The target is the bacterial ribonuclease VapC.

Target sequence: MIAYVDSSVLLRKVLRQPGSLREWTAVGTGVASALAETECLRTLDRLRLRAGLSDQELARRRQTVFRLLESLEVVEVTAPVLARAAQPLPTELGTLDAIHLATALLWREHRGDDIVMATHDVSLARAARACGLTVVGASGA

Starting nanobody, numbered sequentially along its chain: QLQLVESGGGLVQAGGSMRLSCAASRNIDFAEYGWHRQAPGKQRELVAKIVLDSISYADSVKGRFTISRDNTKNTVYLQMNSLKVEDTAVYYCAALDVYEDLSYWGQGTQVTVSS

A model of the two together, with the target as the first chain:
């Protein structure tokens, strides 16, 4: 399948957390925003400060972020993406999630292919479903 | 949206034990969970925290209190042993979503340690 993956999916893999996306091996083409790198690295930095990650652990997790992104089609945060994220949304979203949703919707529009939203974030999942996307990785809705 | 509900508080004799529970209404992937307490007339203080596999305690409770987490139940626990009258306080569960950088607080549960 073709899936848009957000930072919540990437971070569970990077940090080897329980409940990593089960559909990962079924993703033939993965799509992500360039925003995902920033979100992953900022989260790792916060975890370093709060959990006391060693330099070796941090380096290993950062390397995993870069390797995962190299395997994905990374879409830049362009003016059209930001303009789409600024439009009224069918359900409430924060700004970063709105950018993820807009990226997936514009990718579908420009490629003419269906794309699955892969996210563990319930708010993003709800909004993606309300836009007619199939969602994996979130319970409920 | 996220709700934290503490339970397990009440009255206990000095030297006794008590376990507090904090149930989160949904999973938070990268949460720092903390137990805080506020005694009458005092400032709220951090008692214990857990983030990933890292655990830390206030000096006043080291060796007596244990924080733990059950991810399958979205629940954090504070096991309190060898309780002292000085441990009497309202205990609050707090969660920091490290990814969103957002904090959430429970309503608190009273712990009273009698001599």
């Amino acid at each position: 399948m073709i899936a848009y993956v957000d930072s919540s999916v990437l971070l569970r893999k990077v940090l080897r957390q329980p409940g990593s996306l089960r559909e990962w091996t079924a993703v033939g083409t993965g799509v992500a925003s360039a925003l995902a790198e920033t979100e992953c690295l900022r989260t790792l930095d916060r975890l370093r400060l709060r959990a006391g990650l060693s330099d070796q652990e941090l380096a290993r997790r950062r390397q995993t972020v870069f390797r995962l992104l190299e395997s994905l089609e990374v879409v830049e945060v362009t003016a059209p993406v930001l303009a789409r994220a600024a439009q009224p949304l069918p359900t409430e979203l924060g700004t970063l999630d709105a950018i993820h949703l807009a990226t997936a919707l514009l990718w579908r529009e420009h490629r003419g292919d269906d794309i699955v939203m892969a996210t563990h974030d319930v708010s993003l999942a709800r909004a993606a479903r309300a836009c007619g996307l199939t969602v994996v990785g979130a319970s409920g809705a | 949206q996220l709700q934290l509900v503490e339970s397990g508080g009440g009255l206990v004799q000095a030297g006794g034990s008590m376990r507090l529970s904090c149930a989160a209404s949904r999973n938070i992937d990268f949460a720092e969970y903390g137990w805080h307490r506020q005694a009458p007339g005092k400032q709220r203080e951090l008692v214990a925290k857990i983030v990933l596999d890292s655990i830390s305690y206030a000096d006043s409770v080291k060796g007596r209190f244990t924080i733990s987490r059950d991810n399958t139940k979205n629940t954090v626990y504070l096991q309190m042993n060898s309780l002292k009258v000085e441990d009497t306080a309202v205990y609050y569960c707090a969660a920091l979503d490290v990814y969103e950088d957002l904090s959430y607080w429970g309503q608190g549960t009273q712990v009273t340690v009698s001599s």

All structures and effects on binding described here are computed, not measured.

The first candidate makes the change L96Y in the nanobody's CDR3, where the leucine rests against target R50. It ranks about level with the starting design, which stays the reference, the best design so far. The tyrosine reaches target L47 as well as R50, but the pose shifts. In CDR1, binder D29, A31 and E32 pick up target Q17, L47 and A51 respectively, while binder F30 leaves target L11, R12 and L15. The new contacts may simply offset the lost ones.

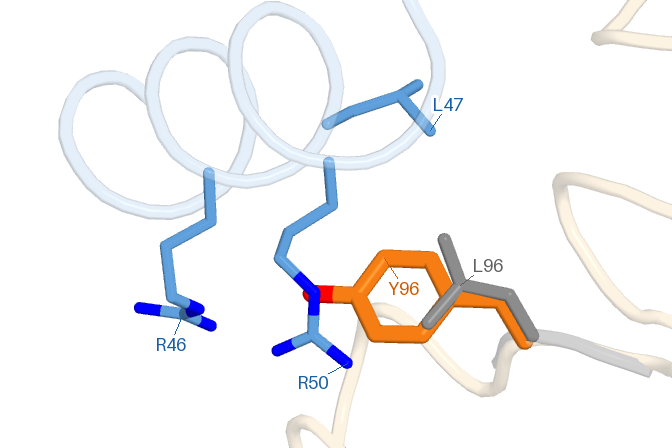
L96Y near target R46, L47 and R50, with the old binder laid onto the new pose, the old side chain in gray, the new one in orange and target residues in blue. Each close-up shows one of several predicted models, with close polar atoms joined by dashes; the text goes by what most predictions agree on, which may be fewer bonds.

E32D shortens a CDR1 glutamate that lies against target R50 and forms a salt bridge with it. The result is a large predicted loss. The variant cannot be placed reliably on the target, so its contacts are unknown. Since the charge is unchanged, the likely problem is reach: aspartate is one methylene shorter.

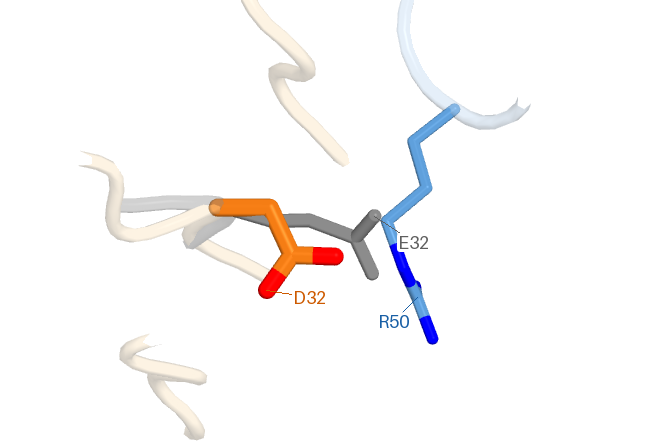
E32D beside target R50, with the variant laid onto the earlier design's pose.

In CDR2, L52S replaces a leucine that touches L47 on a target helix. This candidate ranks worse than the reference, and no dependable pose emerges. A small, polar serine probably cannot supply the hydrophobic contact that one leucine makes with another.

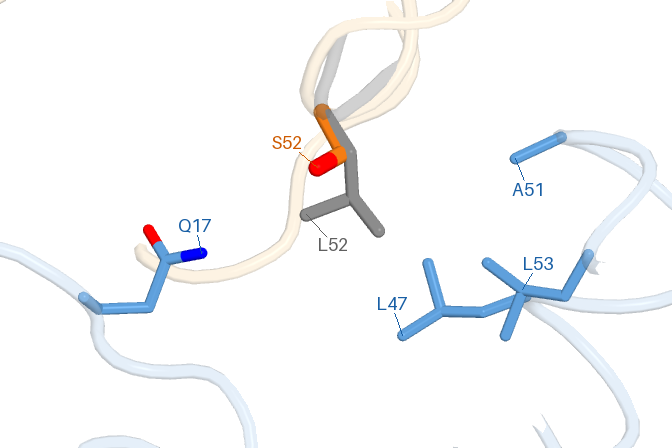
L52S with target Q17, L47, A51 and L53.

Y99L alters a CDR3 tyrosine that sits against target S7, L11 and E39 and hydrogen bonds to E39. Predicted binding is essentially unchanged, and the reference keeps its tyrosine. The leucine gives up those contacts and shows a hydrogen bond from its backbone to target R46. That bond may compensate, or the tyrosine's contacts may be worth less than they appear.

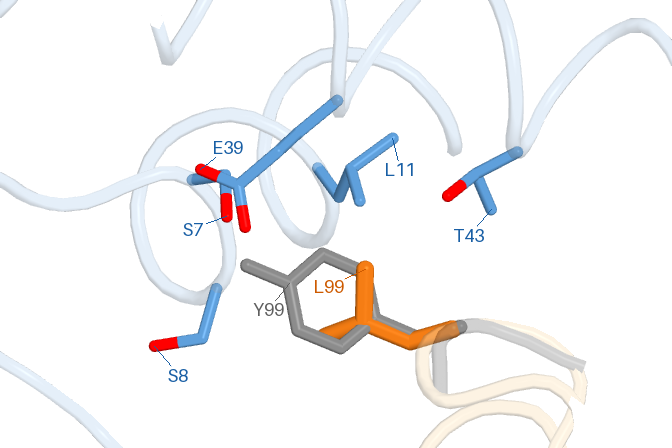
Y99L among target S7, S8, L11, E39 and T43.

The change I28S falls on a CDR1 residue that makes no consistent contact with the target. It is predicted to diminish binding sharply, and the variant has no well-defined position on VapC. Interface contacts do not explain this. One possibility is that the isoleucine supports the loop from within, positioning binder D29, F30 and E32.

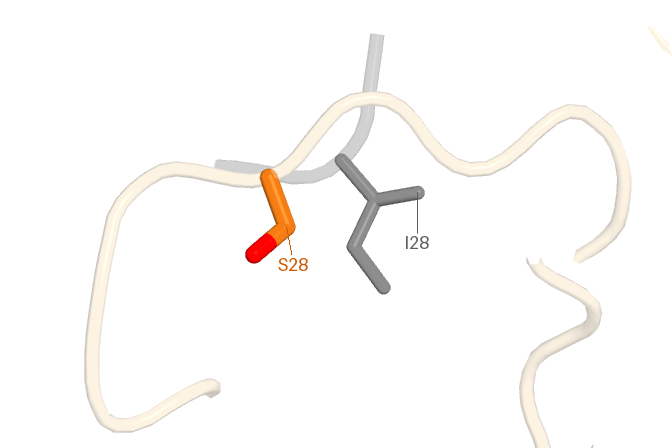
I28S, with the variant laid onto the earlier design's pose and no target residue near enough to draw.

S54L exchanges a CDR2 serine that touches target A51 and hydrogen bonds to its backbone. The change is predicted to destabilize the complex. The modelled pose is too uncertain to read, but leucine has no hydroxyl to offer the target backbone and may be too bulky for so close an approach.

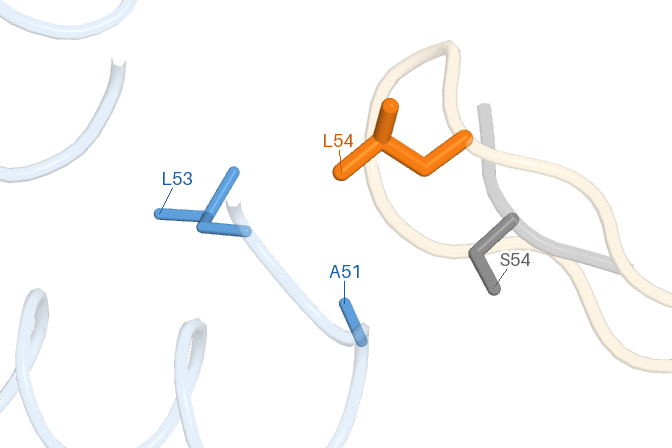
S54L next to target A51 and L53.

E100R reverses the charge of a CDR3 glutamate lying close to target D97 and D121, which are also negative. It brings a large predicted gain, and this candidate becomes the reference. The arginine forms salt bridges with D97 and D121, and the backbone of binder Y99 adds a hydrogen bond to target R46. Turning repulsion into attraction at this acidic patch most likely accounts for the size of the effect.

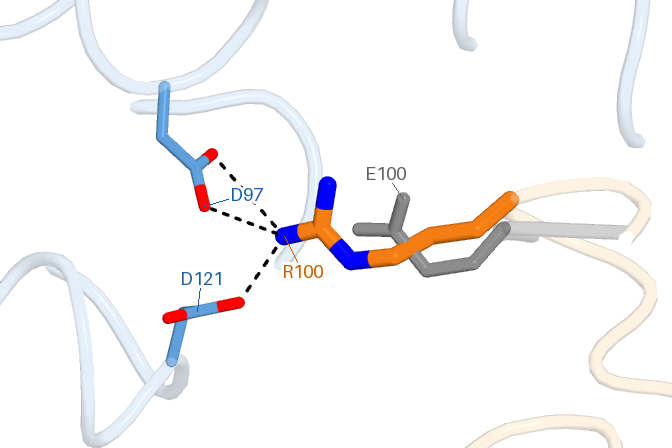
E100R with target D97 and D121.

At the same position, R100Q puts a neutral amide in place of the arginine that pairs with target D97 and D121. The candidate ranks worse, so R100 stays. Glutamine only grazes D121. Together with the glutamate result, this suggests that the patch rewards a positive charge, beyond the mere removal of a negative one.

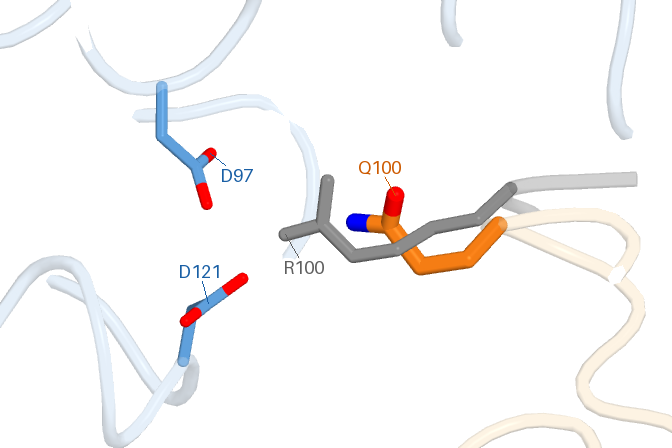
R100Q with target D97 and D121.

L96Y is tried again, now alongside R100, replacing the binder leucine that contacts target R50. This time it is predicted to boost binding, and the reference takes on Y96. The tyrosine also lies against R50, without the shift in pose seen earlier. Its ring plausibly offers the arginine a broader surface, and R100 may anchor the binder well enough that the ring fits without displacing binder F30. A change that is neutral in one background can therefore merit another try in the next.

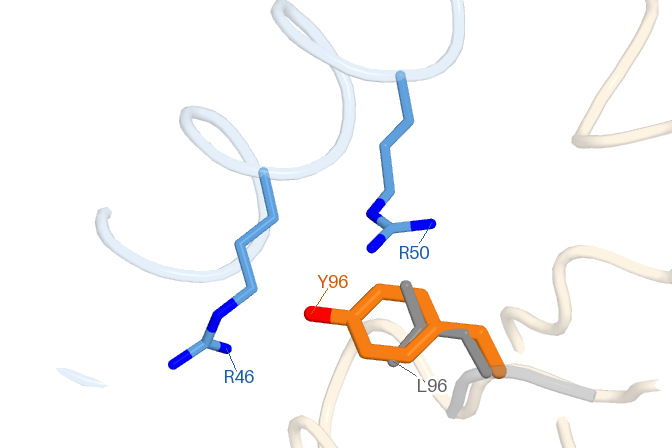
L96Y near target R46 and R50.

E32H puts histidine in place of the CDR1 glutamate that is salt-bridged to target R50. It ranks far worse than the reference. The histidine makes only glancing contact with R50, and binder S54 no longer rests on target A51. Histidine is mostly uncharged, while the aspartate tried earlier is charged but short, so the position appears to need both the charge and the length of glutamate.

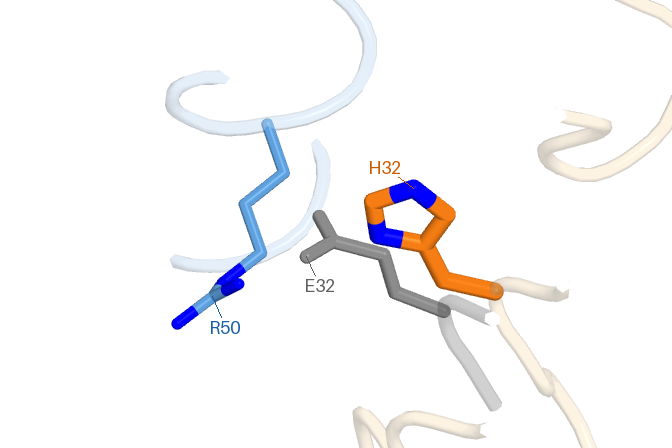
E32H beside target R50.

N27S changes a CDR1 asparagine that just brushes target R12. The ranking hardly moves, and the reference retains N27. Serine has no lasting contact with the target, which suggests that neither side chain contributes much at this edge of the interface.

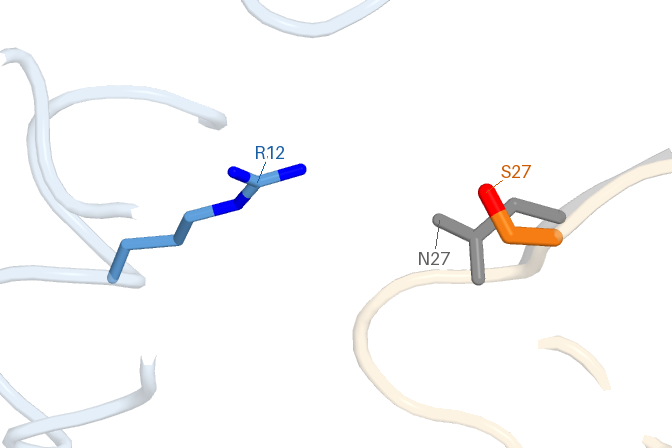
N27S near target R12.

V98L enlarges a CDR3 valine that lies against target R46 and L47 and hydrogen bonds to R46 through its backbone. The change is predicted to stabilize the complex and joins Y96 and R100 in the reference. Leucine keeps the same contacts, and binder Y96 now touches R46 too. The longer hydrophobic side chain probably fills the space along the target helix more completely.

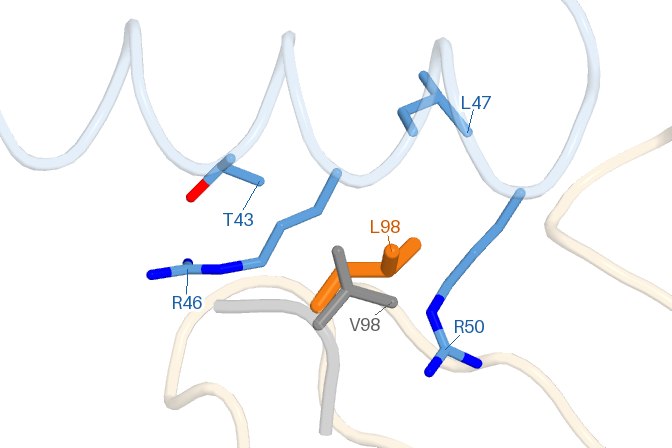
V98L with target T43, R46, L47 and R50.

L98S swaps that leucine, with its backbone hydrogen bond and its packing against target R46 and L47, for a small polar residue. The outcome is a predicted loss. Serine preserves the backbone bond and the contact with L47, but neither it nor binder Y96 packs against R46. Binder F30 gains contact with L47, and binder S54 hydrogen bonds to the backbone of target A51, apparently too little to make up for the missing nonpolar bulk.

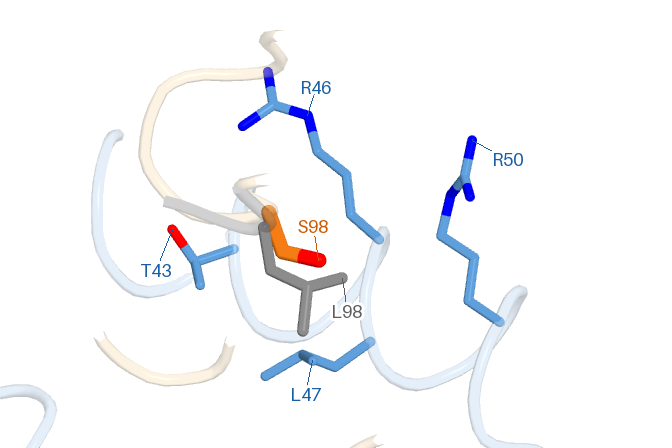
L98S with target T43, R46, L47 and R50.

F30Y adds a hydroxyl to the CDR1 phenylalanine nestled among target L11, R12, L15 and Q17. It is predicted to diminish binding greatly. Yet the tyrosine keeps those neighbors and adds hydrogen bonds to the backbones of L11 and R12, while binder L98 gains target R50 and binder Y96 loses target R46. These contacts do not account for so large a loss. Perhaps stripping water from the hydroxyl and fitting it into a snug site costs more than the new bonds return.

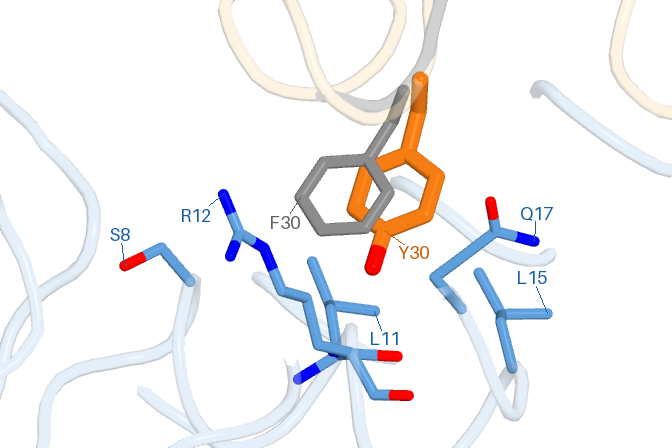
F30Y among target S8, L11, R12, L15 and Q17.

L98D introduces a negative charge where the binder's leucine meets target R46 and L47. The candidate ranks far worse, and L98 stays. Aspartate touches only L47, forming no salt bridge with R46 and losing the backbone hydrogen bond to it. CDR1 contacts change too: binder F30 comes away from target L11, R12 and L15, the backbones of binder D29 and F30 hydrogen bond to target Q17, and D29 leans on R12. In line with valine, leucine and serine, this points to a position that prefers hydrophobic bulk despite the nearby arginines.

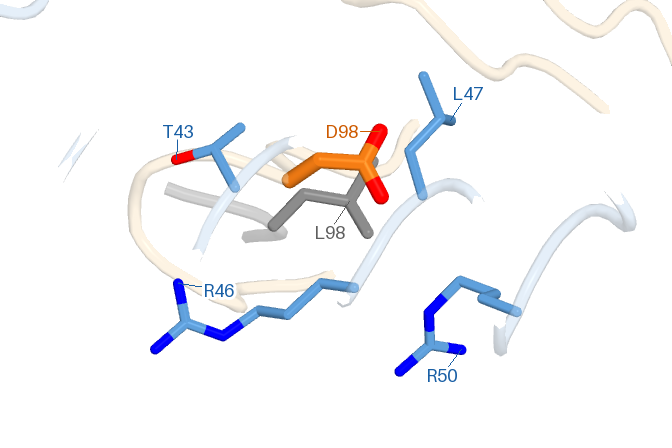
L98D with target T43, R46, L47 and R50.

The best design overall carries L96Y, V98L and E100R. It ranks far better than the starting nanobody, and its interface is predicted with confidence.

Final sequence: QLQLVESGGGLVQAGGSMRLSCAASRNIDFAEYGWHRQAPGKQRELVAKIVLDSISYADSVKGRFTISRDNTKNTVYLQMNSLKVEDTAVYYCAAYDLYRDLSYWGQGTQVTVSS

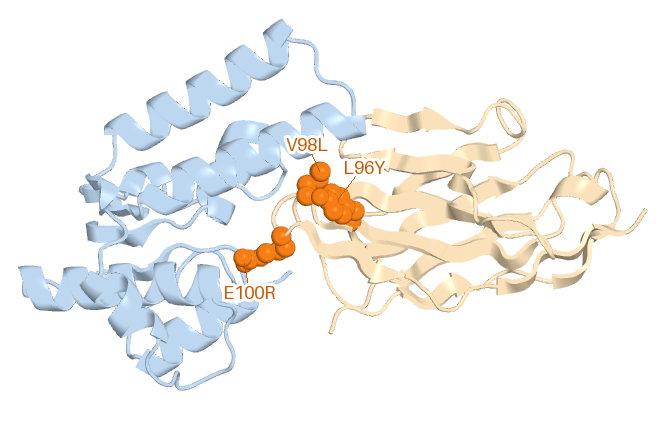
The whole final complex, with the target in pale blue, the binder in pale orange and the side chains that differ from the start as orange spheres.

The predictions favor a binder that matches this target's charges locally: arginine at binder position 100 for target D97 and D121, and glutamate at binder position 32 for target R50. Along the target helix bearing R46, L47, R50 and A51, they favor substantial packing surfaces, with leucine at binder positions 52 and 98 and, once R100 is present, tyrosine at 96. Binder position 30 does better with phenylalanine than tyrosine against target L11, R12, L15 and Q17. Binder I28 and S54 are also worth keeping, although neither makes a steady target contact in the final model.

Binder position 27 tolerates serine and position 99 tolerates leucine, each in the background tested. The final model also pairs binder D29 with target R12, binder K49 with the backbone of target R50, binder V51 with target A51 and binder D101 with target R46, but no candidate changes these residues. On the binder, the predictions argue against an acidic or neutral residue at 100, a shorter or uncharged one at 32, a small polar one at 28, 52 or 98, an acid at 98, extra bulk at 54 and a hydroxyl on the ring at 30.